Changes to a nanobody designed against Holliday junction resolvase

Target, Holliday junction resolvase: MMKYSKRKGYLAERKVRMILNKHGWTTVRSGGSLGSADLVCLWRGRCILIQVKSTSKSALYTSRIPKEIQGFPLYVVVDFGYGNIRVFKPGEKATESGGVPLSKFLKTFKTAVNSA

Starting nanobody, numbered sequentially rather than by an antibody scheme: QVQLVESGGGSVQPGGSLRLSCVVSGYTFRVYFTGWFRQVPGKGLEWVSGINRKTGNTYYADSVKGRFTISQDNAKNTVYLQMNSLKPEDTAMYYCAAFVRGPDYYVATVYWGKGTQVTVSS

Computed backbone of the complex, before any changes:
């Protein structure tokens, strides 16, 4: 069970990294050193931290995940399976229909950052 | 704007030591976190270590923990990476990065140095 759960988490992280890479982001694993964060994500001089979760359930609570680590905002990315990968802020109840799909989040993020 | 200059790279034998320095200049008061990354040619960027400027908290990738020590001298705006027990797999270009807090979307801005080469071979 531990190995199965660890493998499922690894696969979800790999999917998230592939999507980020396709959108021009460089992803760097934190190596367990940045608390809850799994990935350091870099794009055009910008950085966000991501924690990746996977679940077979329709919902996941994120209340124990910190909102930021050392001044870096943290986003929670949940792989619900079947290509449904969604972005949440810590503290939100993560559901299959809630939050923002990862690809849309990245497109909206690029637009907002360029306008700012 | 923030500028970074790395130094201290070089060639050493396995088991040797090197000390990298990163001098940070410009709007340094905006820097809240400084880190080291490395890249082997043809491979992806790898996180190495980081330090929070205000708290002094330090962070290490598992691959370097116990062998590398990050430290800072804020009076000199300099971050150091002491690398002990060096292995051939530590061979890479080492980059210093400074993180500045952004005002919106909770996004950090990252400034990079040009890198300093570390080569570990017998």
């Amino acid at each position: 069970m531990m190995k199965y759960s660890k493998r499922k988490g690894y696969l979800a992280e790999r999917k998230v990294r592939m999507i980020l890479n396709k959108h021009g982001w460089t992803t760097v694993r934190s190596g367990g050193s940045l608390g809850s964060a799994d990935l350091v994500c870099l794009w055009r001089g910008r950085c966000i931290l991501i924690q990746v979760k996977s679940t077979s359930k329709s919902a996941l609570y994120t209340s124990r995940i910190p909102k930021e680590i050392q001044g870096f905002p943290l986003y929670v990315v949940v792989d619900f399976g079947y290509g449904n990968i969604r972005v949440f802020k810590p503290g939100e109840k993560a559901t299959e229909s809630g939050g923002v799909p990862l690809s849309k989040f990245l497109k909206t993020f690029k637009t907002a950052v360029n306008s700012a | 704007q923030v500028q970074l200059v790395e130094s201290g790279g070089g060639s050493v034998q396995p088991g040797g030591s090197l000390r990298l320095s990163c001098v940070v200049s410009g709007y340094t008061f905006r820097v809240y976190f400084t880190g080291w990354f490395r890249q082997v040619p043809g491979k992806g960027l790898e996180w190495v270590s980081g330090i929070n400027r205000k708290t002094g908290n330090t962070y290490y990738a598992d691959s370097v923990k116990g062998r590398f020590t990050i430290s800072q001298d804020n009076a000199k705006n300099t971050v150091y990476l002491q690398m002990n027990s060096l292995k051939p797999e530590d061979t890479a270009m080492y980059y210093c990065a400074a993180f500045v807090r952004g005002p919106d979307y909770y996004v950090a801005t990252v400034y990079w140095g040009k890198g300093t080469q570390v080569t570990v071979s017998s």

All structures and outcomes described here are computed predictions, and none has been tested by experiment.

Design 1. The starting nanobody, which serves as the reference, receives F to Y at position 99 and V to I at position 107, both in CDR3. In this variant, the predicted bond with the target is weaker than in the reference. F99 originally rests against target C47 and F72, and V107 against target R46, I48 and F109. Extra bulk may fit poorly here, but the variant cannot be placed reliably, and neither change can be blamed alone.

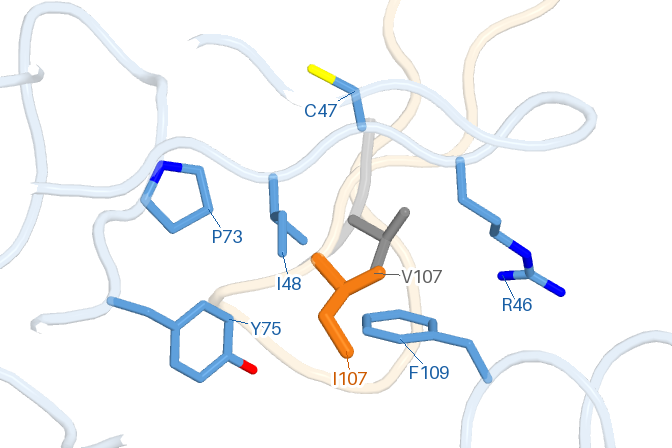
V to I at position 107 near target R46, I48 and F109, with the old side chain gray, the new one orange and target residues blue. These views use one predicted model apiece and draw its polar contacts as dashes; the description keeps to bonds found in a majority of the models.

Design 2. The change of V to Q at position 110, in CDR3, seems to hurt predicted binding greatly. V110 lies against target G45, and their backbones share a hydrogen bond. Glutamine is longer and more flexible and may support that pairing less well, although its own contacts are uncertain.

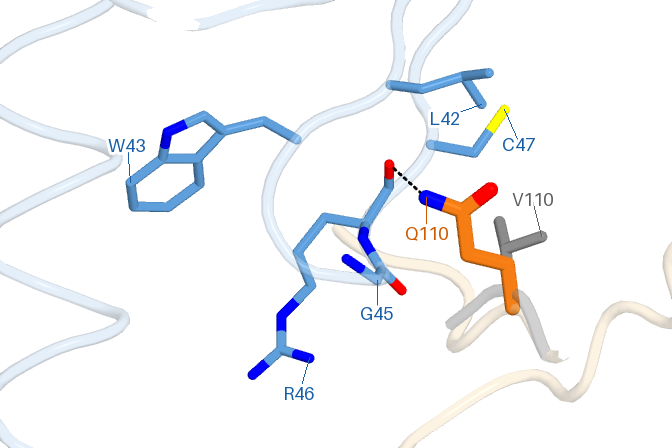
V to Q at position 110, with target L42, G45 and C47.

Design 3. It seems that F to W at position 33 (CDR1) and D to Y at position 104 (CDR3), when placed in the reference, are unfavorable to predicted binding. F33 meets target Q70 and F72, whereas D104 has no stable partner. Tryptophan could crowd the site, but no dependable pose emerges, and the tyrosine may also contribute.

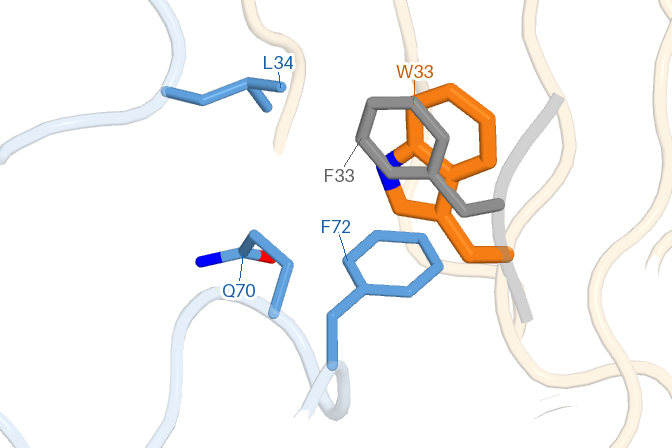
F to W at position 33, with target L34, Q70 and F72.

Design 4. With A to K at position 108, in CDR3, the modelled bond is far weaker than in the reference. A108 forms a backbone-to-backbone hydrogen bond with target C47, a strand residue, and touches target F72. So close an approach probably leaves little room for a long, charged side chain, though the variant's placement is unresolved.

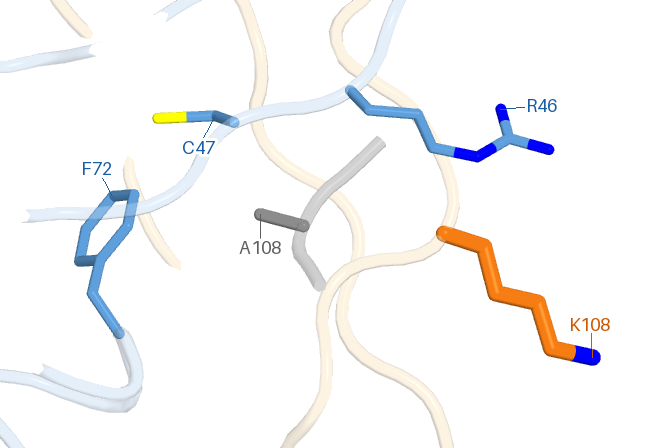
A to K at position 108, overlaid on the reference pose, with target R46, C47 and F72.

Design 5. The change of T to K at position 109, in CDR3, seems to hurt computed binding. T109 only grazes target G45, and the variant has no trustworthy pose, so the contacts do not explain the loss.

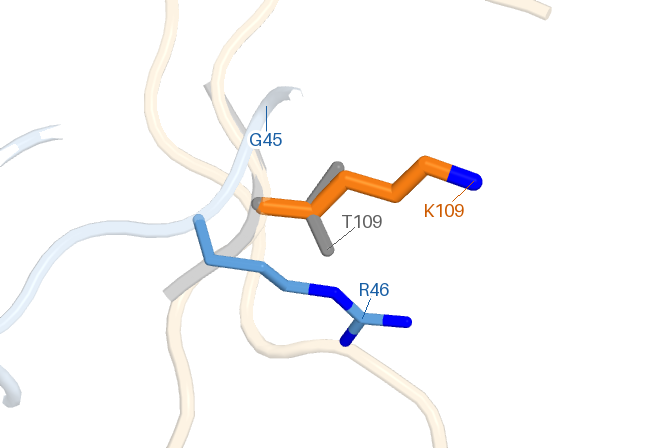
T to K at position 109, with target G45 and R46.

Design 6. It seems that V to T at position 110 is unfavorable to predicted binding. Threonine keeps the branched shape of the valine that lies on target G45, but replaces a methyl with a hydroxyl. Its contacts cannot be assigned, yet a loss milder than with glutamine suggests that both shape and nonpolar character matter.

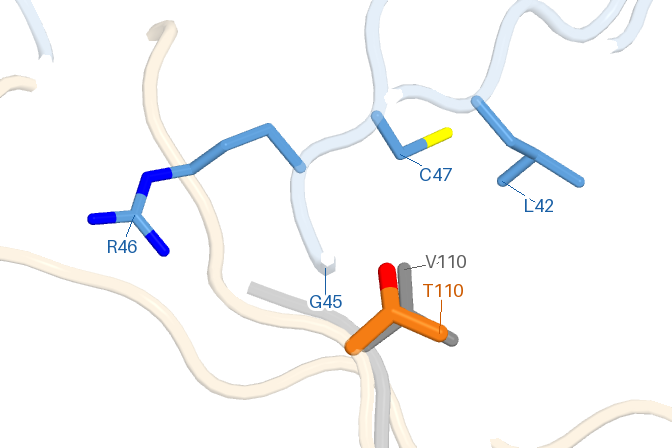
V to T at position 110, overlaid on the reference pose, with target L42, G45 and C47.

Design 7. With Y to A at position 32, in CDR1, the bond is expected to be weaker than in the reference. Y32 covers the target loop of Q70, G71 and F72. A methyl group presumably cannot replace that broad surface, and the variant finds no well-defined position on the target.

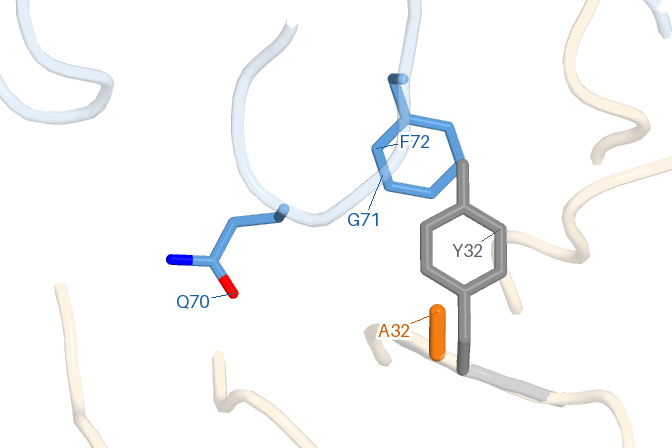
Y to A at position 32, with target Q70, G71 and F72.

Design 8. Together, F to E at position 33 and F to L at position 99 seem to hurt predicted binding severely. Both original rings contact target F72, with F33 also reaching target Q70 and F99 target C47. Removing them and placing a charge beside a hydrophobic patch is a plausible cause, but the new arrangement is uncertain and the two effects cannot be separated.

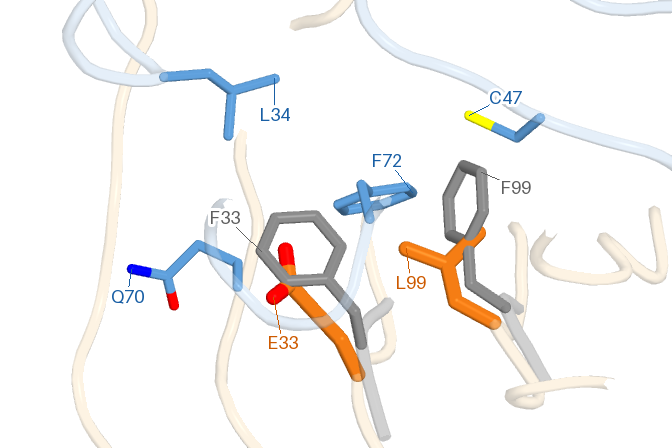
F to E at position 33 and F to L at position 99, with target C47, Q70 and F72.

Design 9. It seems that F to Y at position 99 and A to Q at position 108 are jointly very unfavorable to modelled binding. Both add size and polarity where the reference meets target C47 and F72, and no reliable pose results. As in design 4, crowding at position 108 is possible, though it is not isolated here. The starting nanobody remains the reference.

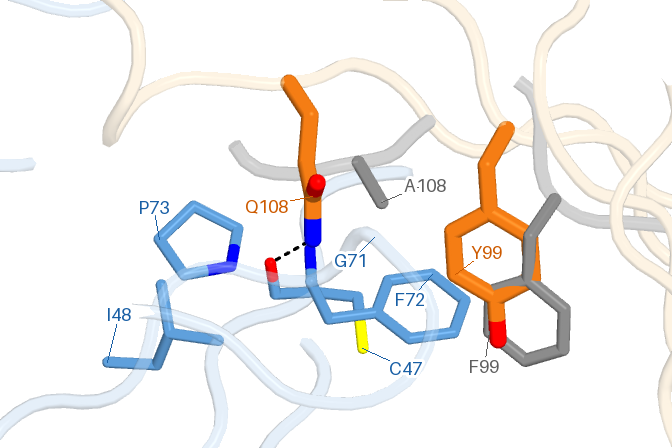
A to Q at position 108 and F to Y at position 99, with target C47, F72 and P73.

Design 10. With Y to M at position 106, in CDR3, the predicted bond is far stronger than in the reference. Y106 merely brushes target P73, whereas M106 hydrogen-bonds through its backbone to target Y75, and the neighboring binder residue V107 gains contact with target C47. Because the new bond uses the main chain, methionine probably helps indirectly, by letting the loop settle against the target's strands. This design becomes the reference.

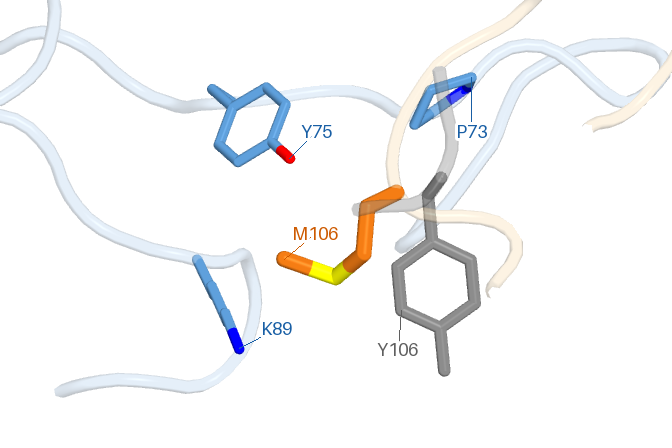
Y to M at position 106, with target P73, Y75 and K89.

Design 11. The change of V to A at position 107 seems to help predicted binding. Alanine keeps the contacts with target R46 and F109 but gives up those with target C47 and I48. Reduced contact does not itself explain a gain, though losing a branch next to the backbone may ease the loop's fit. The change is carried forward.

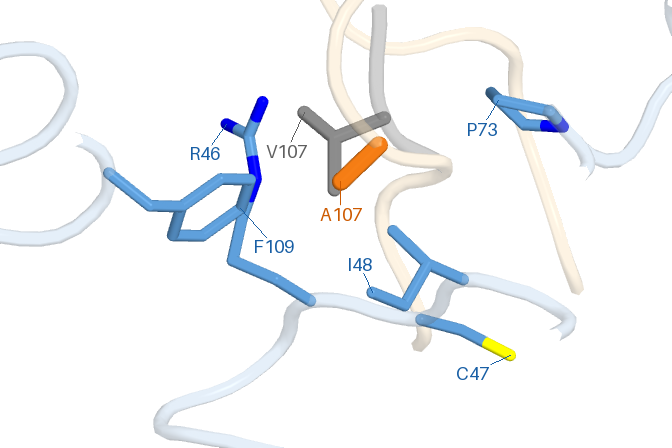
V to A at position 107, with target R46, C47, I48 and F109.

Design 12. It seems that F to I at position 33 and Y to R at position 59 (CDR2) are together strongly unfavorable to computed binding. I33 still meets target Q70 and F72. Y59, however, lies against target S33, L34 and Q70 and hydrogen-bonds to the last, while R59 only skims target S33 and Q70. Binder N52 also loses its hydrogen bond to target Q70, and binder L45 its contact with target T26. This points toward arginine disturbing the site, without clearing isoleucine. Neither change is kept.

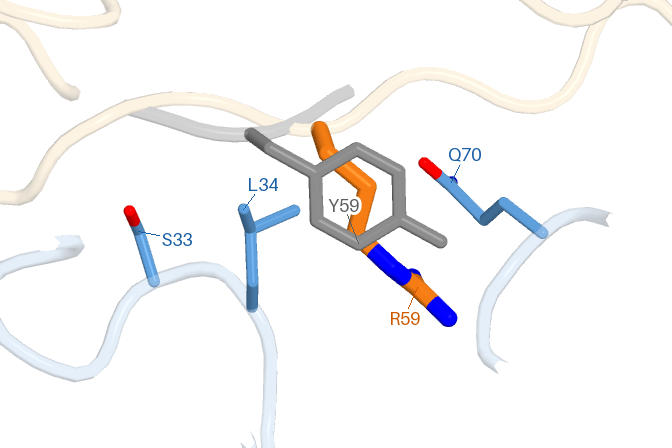
Y to R at position 59, with target S33, L34 and Q70.

Design 13. With Y to F at position 32 and N to S at position 57 (CDR2), the modelled bond is stronger than in the reference. F32 still covers target Q70, G71 and F72, but lacks the hydrogen bond that Y32 makes to the target G71 backbone in the reference. Binder residue 57 is in marginal contact with target Q70 before and after. The hydroxyl appears dispensable, but the contacts do not reveal the source of the gain. Both changes enter the reference.

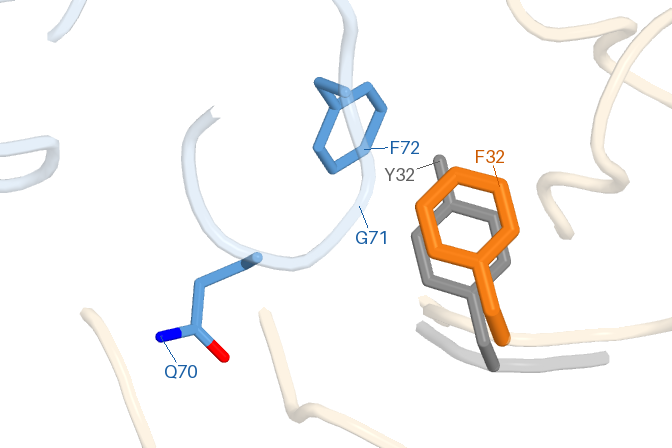
Y to F at position 32, with target Q70, G71 and F72.

Design 14. Together, K to N at position 54 (CDR2) and M to Y at position 106 seem to do essentially nothing to predicted binding. Binder residue 54 has no steady partner in either form. Y106 keeps the backbone hydrogen bond to target Y75 but lacks methionine's contact with target F109. Binder R101 loses a hydrogen bond to the target G71 backbone, and binder A108 its contact with target F72. In this background, the bond to target Y75 may matter more than methionine itself. The reference is unchanged.

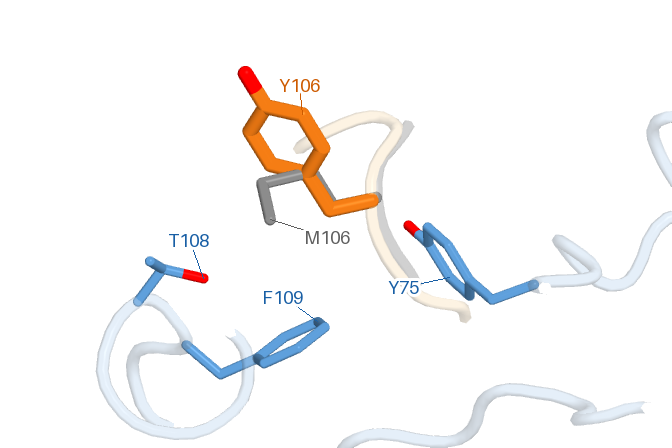
M to Y at position 106, with target Y75, T108 and F109.

Design 15. It seems that F to L at position 32 is unfavorable to predicted binding. Leucine touches target G71 but no longer reaches target Q70 or F72. Binder R101 loses its hydrogen bond to target G71, and a new contact between binder V110 and target C47 apparently does not compensate. As in design 7, a flat ring seems better suited to this loop, and F32 stays.

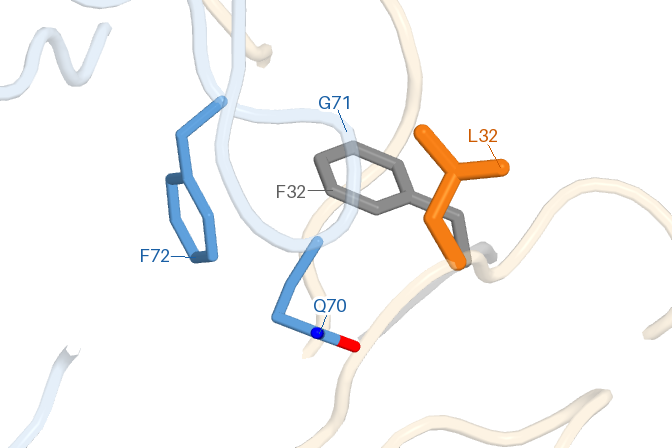
F to L at position 32, with target Q70, G71 and F72.

Design 16. With Y to Q at position 59 and A to Y at position 107, the predicted bond is stronger than in the reference. Q59 gives up tyrosine's contact with target S33 and hydrogen bond to target Q70, but still touches target L34 and Q70 and now hydrogen-bonds to the L34 backbone. Y107, like alanine, meets target R46 and F109. Binder S57 gains a hydrogen bond to target Q70 and binder D62 a contact with target G31, while binder D104 loses a salt bridge with target R46. The rearranged polar contacts may account for the gain, though neither change is tested alone. Both are kept.

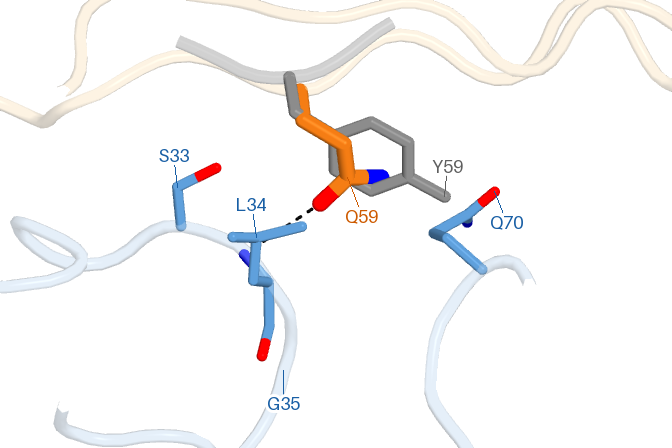
Y to Q at position 59, with target S33, L34, G35 and Q70.

Design 16 is the best overall, with a confidently modelled interface and far better predicted binding than the start. It carries the new residues F32, S57, Q59, M106 and Y107.

Final nanobody: QVQLVESGGGSVQPGGSLRLSCVVSGYTFRVFFTGWFRQVPGKGLEWVSGINRKTGSTQYADSVKGRFTISQDNAKNTVYLQMNSLKPEDTAMYYCAAFVRGPDYMYATVYWGKGTQVTVSS

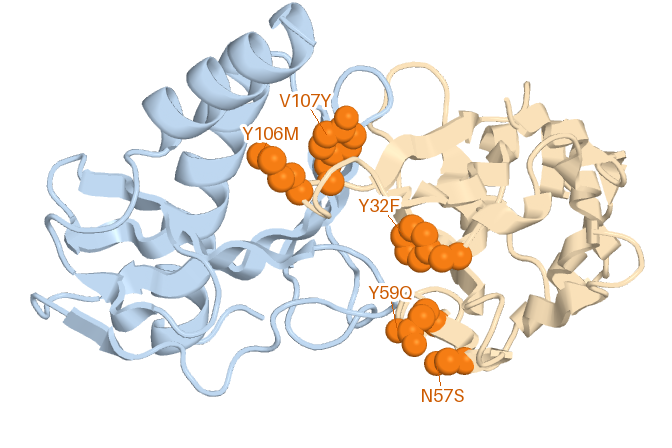
The final complex, with the target pale blue, the nanobody pale orange and side chains that differ from the start as orange spheres.

The predictions favor a binder that surrounds the target's Q70 to F72 loop with aromatic rings at positions 32, 33 and 99, with the clearest evidence at 32. Polar residues border this patch: binder N52 and S57 hydrogen-bond to target Q70, and Q59 to the target L34 backbone. Framework residues F37, L45, W47 and W112, never varied, add contact with target V40, V28, the S30 to L34 loop and L42, respectively.

In CDR3, the predictions favor backbone hydrogen bonds from positions 106, 108 and 110 to target Y75, C47 and G45. These go with methionine at 106 (or tyrosine when the bond persists), a small alanine at 108 and a nonpolar valine at 110, while position 107 accommodates alanine or tyrosine. The predictions disfavor losing the ring at 32, lysine at 108 or 109, and polar side chains at 110. From paired changes only, they also argue against replacing F33 or F99, and against glutamine at 108 or arginine at 59.